Tuning a nanobody against C. elegans DBL-1

The target was DBL-1, a TGF-beta family signalling protein from Caenorhabditis elegans, represented by this sequence: RKNRKKGRKHHNTEAESNLCRRTDFYVDFDDLNWQDWIMAPKGYDAYQCQGSCPNPMPAQLNATNHAIIQSLLHSLRPDEVPPPCCVPTETSPLSILYMDVDKVIVIREYADMRVESCGCR

The starting binder was a nanobody of 118 residues: EVQLVESGGGLVQPGGSLTLSCAASGFTISGYNMAWYRQAPGKKRELVAGVGSDGDTKYMDSVKGRFTISRDNAKNSVYLQMNSLRAEDTAVYYCAAGLLGFPLMAYWGQGTLVTVSS

Backbone model:
């Protein structure tokens, strides 16, 4: 349906794979035992954020000034100041068709279900 | 370790009453949506009653006016008052908790059996 990034194929080089990035994370509602109530979708691409927020901070990580300063202080005092965290910076909703009380079929939009972008914060 | 422990189930005659209790541990229920589900043998688990963190309640039509869900955040507990019981109410009743809207529950109890003998 859509172009996945070619990132399912890796060199396994730690430097290239370690930067804060969005990675694949599929949620199968059967794994949560919700299959009896959710009619559609059966699962969805939720994505997740993984990786490090290094110093020097690469521009593609779109870090806040707070995170840049924190990254600098971490490089100076790593035991005292933690690095910034790789976290979602944009999310999007998911509409779910489900069975409510009395088996009534409802569609509802659930906010913040999918990660659209990751960054250092 | 999150736990939800139901109690109060048993055998009751039609028209009788029971109070189910659910004691939560390992988390504070105050921010959670709490619910009672039930499952009769050979059937799928169904939502019976729910109470949101804001106090709003929801009931299946067949139990409206007969069942009352309540929460006591100070005791970290949820209750289901069951009146005018019918044979059709026979099931294992499960307490559930979740932060997402119904029916997306994250934590479940082990269940307590309610038998209404006709």
């Amino acid at each position: 349906r859509k172009n996945r990034k070619k990132g399912r194929k890796h060199h396994n080089t730690e430097a290239e794979s370690n930067l804060c990035r969005r990675t694949d994370f599929y949620v199968d509602f059967d794994d949560l035992n919700w299959q009896d109530w959710i009619m559609a979708p059966k699962g969805y691409d939720a994505y997740q954020c993984q990786g490090s927020c290094p110093n020097p901070m690469p521009a593609q990580l779109n870090a806040t000034n707070h995170a840049i300063i924190q990254s600098l202080l971490h490089s100076l005092r790593p035991d005292e100041v933690p690095p910034p965290c790789c976290v979602p910076t944009e999310t999007s909703p998911l509409s779910i068709l489900y069975m409510d009380v009395d088996k009534v079929i409802v569609i509802r939009e659930y906010a913040d279900m999918r990660v659209e972008s990751c960054g250092c914060r | 370790e999150v736990q939800l422990v139901e109690s109060g189930g048993g055998l009751v005659q039609p028209g009788g009453s029971l109070t189910l209790s659910c004691a939560a541990s390992g988390f504070t229920i105050s921010g959670y949506n709490m619910a009672w589900y039930r499952q009769a043998p050979g059937k799928k688990r169904e939502l019976v009653a729910g109470v949101g963190s804001d106090g709003d309640t929801k009931y299946m039509d067949s139990v409206k006016g007969r069942f009352t869900i309540s929460r006591d955040n100070a005791k970290n507990s949820v209750y289901l008052q069951m009146n005018s019981l019918r044979a059709e109410d026979t099931a294992v009743y499960y307490c559930a908790a979740g932060l997402l809207g119904f029916p997306l529950m994250a934590y479940w109890g082990q269940g307590t059996l309610v038998t209404v003998s006709s």

Residues are numbered sequentially along each chain, without an antibody numbering scheme. Every structure and every change in binding described here came from computation, and none was measured.

The site on the target combined a loop carrying W34, D36, W37 and I38 with strands carrying Y98, D100, V101, R108 and Y110, along with D102 in the turn between them. It offered aromatic and aliphatic surfaces with charges scattered among them.

In the starting model, the nanobody's framework residues Y37 and W108 lay against target W37, and its L47 against target V101. Binder K58, in CDR2, also touched target V101 and formed a salt bridge with target D100, while binder D61 shared a backbone hydrogen bond with target D102. The CDR3 loop, from F102 to M105, ran across the target's aromatic residues. Each mutant was made from the best design so far and compared with it.

When G101D was introduced into the starting design, predicted binding declined. This CDR3 glycine had only grazed target R108 and Y110. An aspartate could in principle pair with the arginine, but the mutant could not be placed reliably on the target, so there were no new contacts to explain the result.

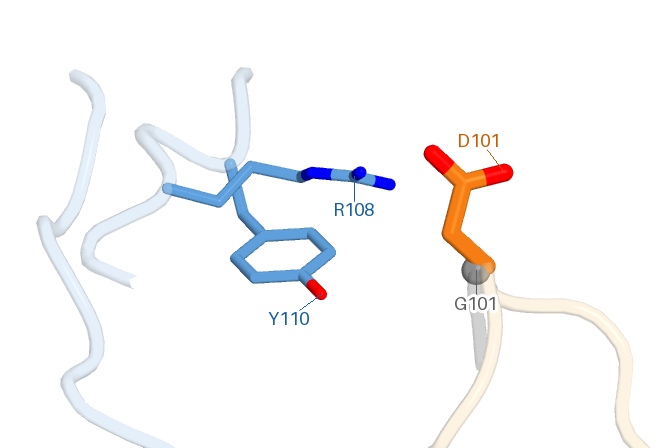
The G101D replacement beside target R108 and Y110, with the old residue in gray, the new side chain in orange and the target's residues in blue. The close-ups each come from a single predicted structure, whose polar contacts are dashed; the text goes by what most predictions agree on, which may be fewer bonds.

Following P103V, the target was predicted to be bound less well than by the starting design. The proline, also in CDR3, had rested against target W37 and Y98. Valine is similarly small and nonpolar, but it lacks the ring that restrains the backbone. A change in loop shape was one possible cause, though the modelled complex was too uncertain to tell.

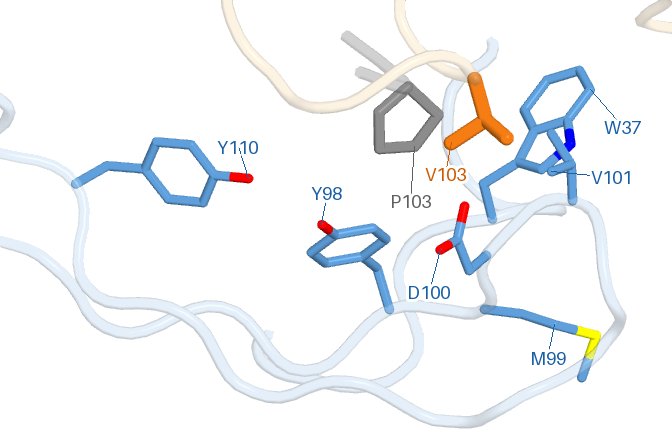
The P103V replacement among target residues including W37, Y98 and Y110.

L104M on the binder sent predicted binding down. The leucine had nestled among target W34, I38 and Y110, where the target's loop and strands meet. No dependable arrangement emerged for methionine, whose flexible, unbranched chain may have filled that hydrophobic spot less snugly.

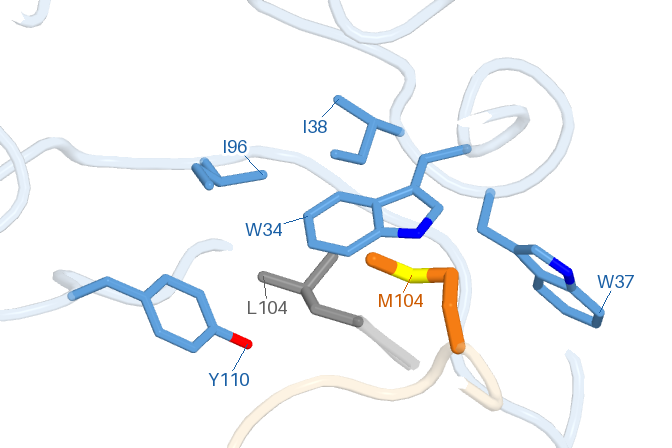
The L104M replacement with target W34, W37, I38, I96 and Y110.

It seemed that M105A left the computed affinity lower. The methionine's contact had been a backbone hydrogen bond to target W34, which alanine should also be able to make. That contact therefore did not explain the loss, and the mutant's position on the target was unresolved.

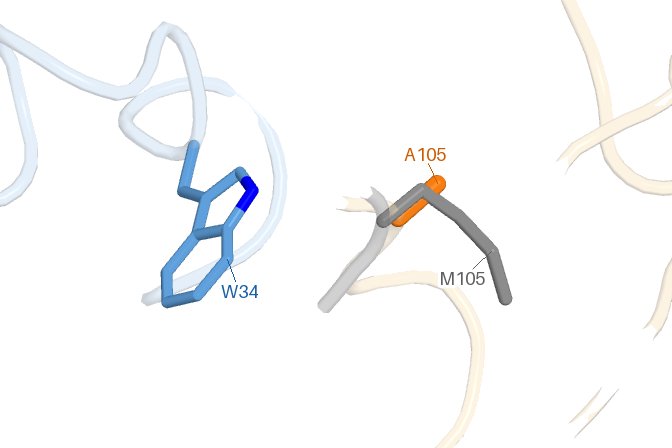
The M105A replacement next to target W34.

Introducing M105Y gave no real shift in predicted binding, and the starting design stayed in place. The model was too uncertain to show whether the backbone bond to target W34 survived. Set beside the alanine result, this suggested that position 105 benefited from some bulk without requiring methionine itself.

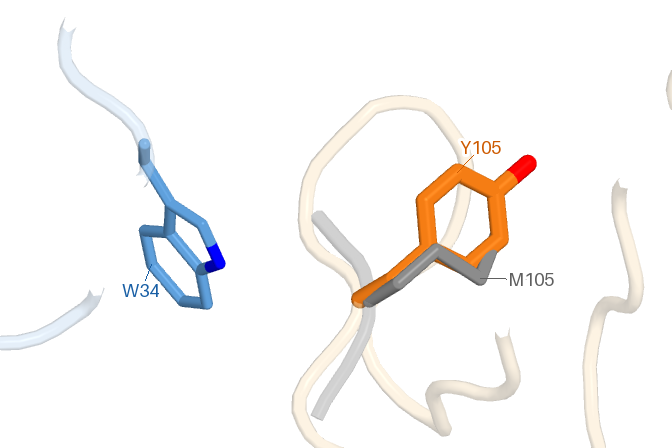
The M105Y replacement next to target W34.

When L104Y went into the starting design, modelled binding weakened. No trustworthy picture replaced leucine's contacts with target W34, I38 and Y110. With both a flexible chain and a large ring faring worse, the likely reading was that this spot suited leucine's particular size and shape.

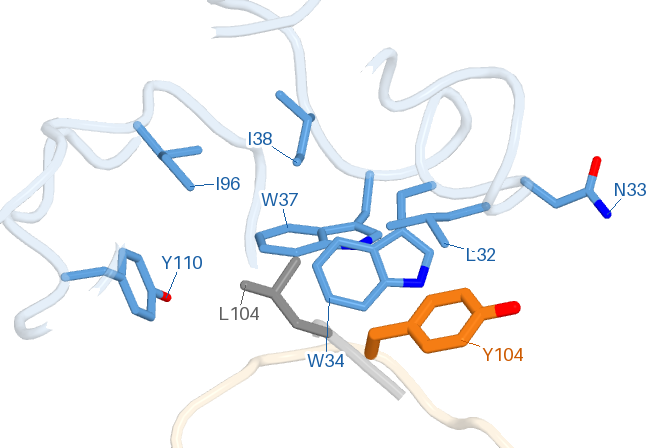
The L104Y replacement among target residues including W34, I38 and Y110.

Following G101D, P103V and M105V together, the target was predicted to be bound better, and this mutant became the best design so far. Where glycine had hardly made contact, D101 formed a salt bridge with target R108 and both hydrogen bonded to and leaned on target Y110. V103 kept the contact with target Y98 and exchanged proline's packing against target W37 for a backbone hydrogen bond to it. V105 retained the backbone bond to target W34.

The interface also changed elsewhere. Binder R45 gained packing and a backbone hydrogen bond with target D36, and binder M60 reached target V101. Meanwhile, binder F102 lost its backbone bond to target Y110, and L104 lost touch with target I38. G101D and P103V had each been unfavorable alone, so the replacements probably cooperated to seat the loop differently, and none could take sole credit.

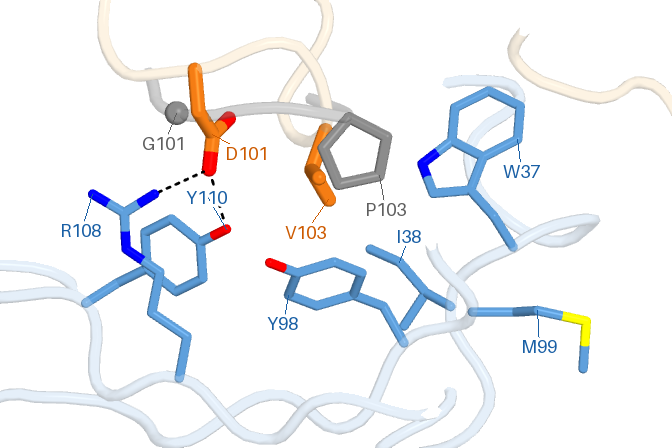
The P103V and G101D replacements with target residues including W37, Y98, R108 and Y110.

V103W on this new background drove predicted binding far down. Valine had sat against target Y98 while bonding through the backbone to target W37. The tryptophan mutant had no clear placement, perhaps because such a large ring could not fit where the chains ran so close together.

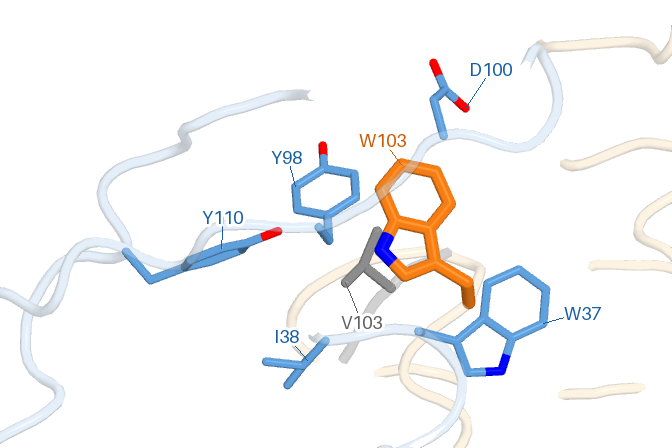
The V103W replacement with target W37, I38, Y98, D100 and Y110.

D101Y appeared to leave the expected affinity much lower. Tyrosine removed the negative charge that had paired with target R108 and put a bulky ring where aspartate had hydrogen bonded to target Y110. Either change could have been responsible, and the complex was too poorly defined to separate them.

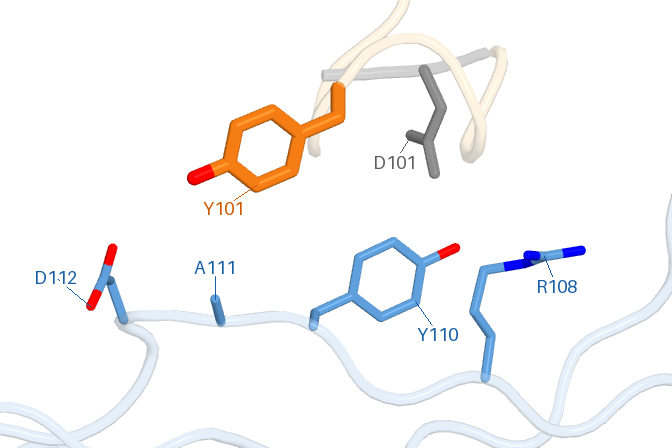
The D101Y replacement near target R108, Y110, A111 and D112.

Introducing V103P, which restored the original residue, produced a large decline in predicted binding. This isolated valine's contribution: although unfavorable in the starting loop, it was strongly preferred alongside D101 and V105. Proline has no amide hydrogen to donate and restricts the backbone, so it may have been incompatible with the arrangement that bonded to target W37. No reliable structure was available to check this.

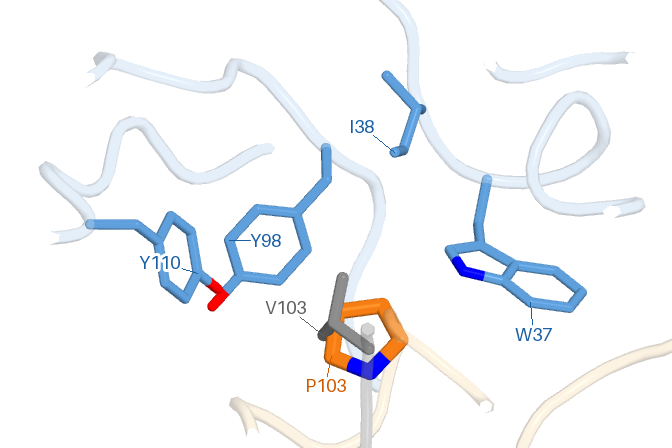
The V103P replacement with target W37, I38, Y98 and Y110.

When V103L was introduced, computed binding fell steeply, and the nanobody could no longer be positioned with confidence. Leucine is only one carbon larger than valine, but it branches farther from the backbone. Being hydrophobic was apparently not enough for the space beside target W37 and Y98.

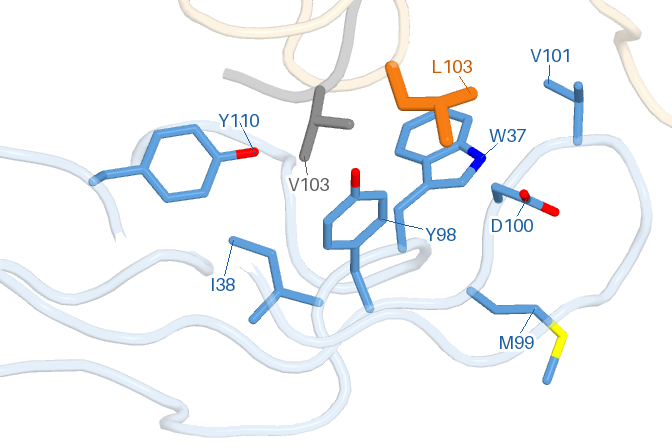
The V103L replacement among target residues including W37, I38 and Y98.

Following Y59W, V103M and V105G together, the target was predicted to be bound far less well. Binder Y59, in CDR2, had only brushed target V101 and D102, while V103 and V105 had made backbone bonds to target W37 and W34, respectively. The new contacts could not be trusted. A longer side chain at 103 and a missing one at 105 both echoed earlier losses, but the blame could not be assigned to any one replacement.

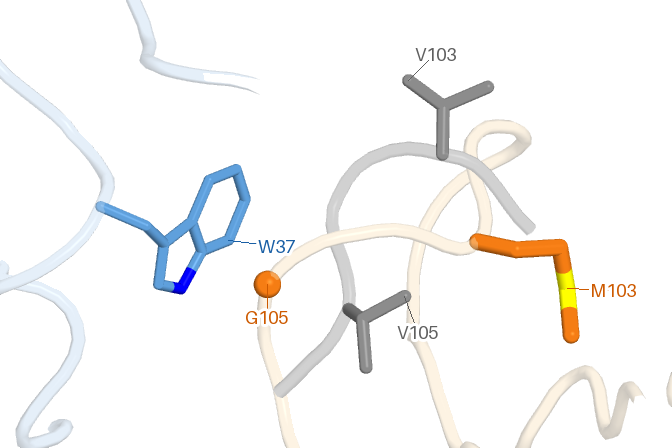
The V103M and V105G replacements near target W37, with the old binder laid onto the new pose.

V105L on the binder moved predicted binding up, and the replacement was carried forward. Leucine made the same backbone hydrogen bond to target W34 as valine, so its own contacts did not explain the gain. A somewhat larger nonpolar side chain may have supported the loop better, in keeping with the earlier hint that bulk was useful here.

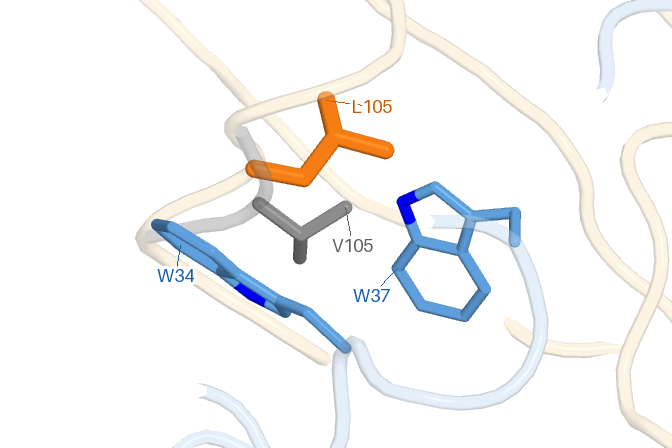
The V105L replacement beside target W34 and W37.

It seemed that V103I left the modelled affinity lower, so valine stayed. In the best design so far, V103 touched target I38 as well as Y98. Isoleucine kept the Y98 contact and the backbone bond to target W37 but lost I38. It branches next to the backbone as valine does, which may be why it preserved the binding arrangement, while its extra carbon may have disturbed the fit.

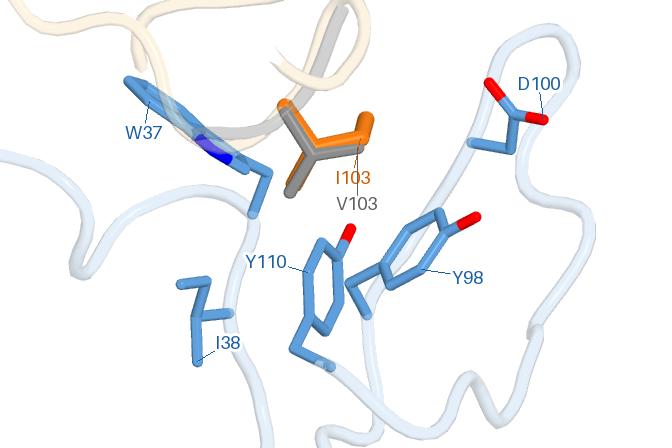
The V103I replacement with target W37, I38, Y98, D100 and Y110.

Introducing L100Q brought an improvement in predicted binding and a new best design so far. This CDR3 leucine had only skimmed target R108 and Y110, and glutamine merely skimmed R108. A polar side chain may have been more comfortable at the charged edge of the site, but the contacts offered no clear explanation. Binder V103 also no longer packed against target I38 in this design, which suggested that this contact was dispensable.

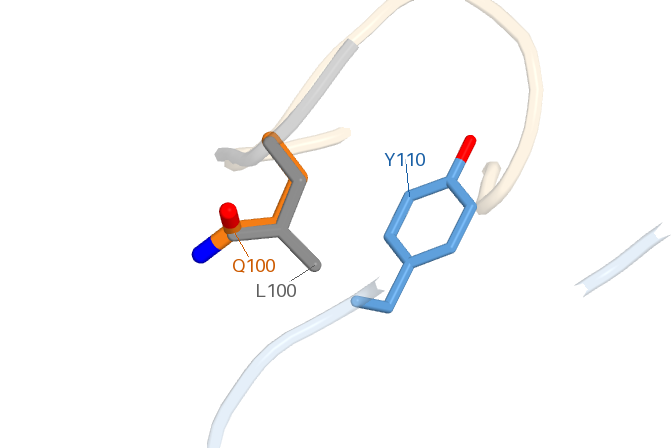
The L100Q replacement near target Y110.

When D101W was introduced, predicted binding dropped sharply, and aspartate was retained. It had lain against target R108 and Y110, with a salt bridge to the first and a hydrogen bond to the second. The tryptophan mutant gave no credible complex. As with tyrosine, a large neutral ring was probably a poor substitute for a small acid at this polar spot.

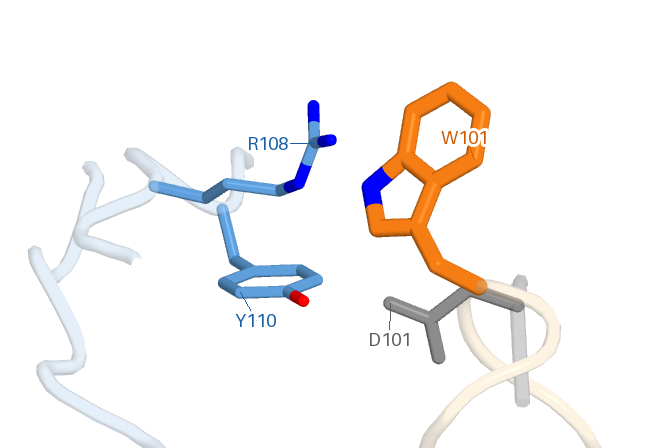
The D101W replacement beside target R108 and Y110.

The best design overall carried L100Q, G101D, P103V and M105L relative to the start. It was predicted to bind far better than the starting nanobody, with moderate confidence in the modelled interface.

Its sequence was: EVQLVESGGGLVQPGGSLTLSCAASGFTISGYNMAWYRQAPGKKRELVAGVGSDGDTKYMDSVKGRFTISRDNAKNSVYLQMNSLRAEDTAVYYCAAGLQDFVLLAYWGQGTLVTVSS

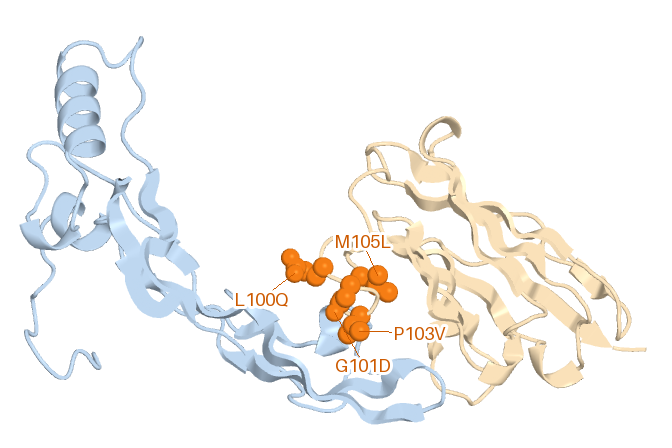
The whole final complex, with the target in pale blue, the binder in pale orange and the side chains that differ from the start shown as orange spheres.

For this target, the predictions favored a CDR3 that hydrogen bonded through the backbone to target W34 and W37 while fitting compact side chains against the aromatic surface. They favored aspartate at binder position 101, facing target R108 and Y110, and valine at 103, against target Y98, although neither helped alone in the starting loop. Leucine was preferred at 104, against target W34 and Y110, and it outdid valine at 105. Glutamine was preferred to leucine at the peripheral position 100.

The rest of the modelled interface rested on positions that were never varied. Binder Y37, R45 and W108 surrounded target W37, and binder K44 and R45 met target D36. Binder L47, K58 and M60 covered target V101, with K58 also pairing with target D100, and binder D61 bonded to target D102 despite their like charges.

The predictions argued against aromatic rings at binder position 101, anything larger than valine at 103, a return to proline there once its neighbors had changed, methionine or tyrosine at 104, and alanine at 105. They also favored judging neighboring loop replacements together before discarding them for their effects alone.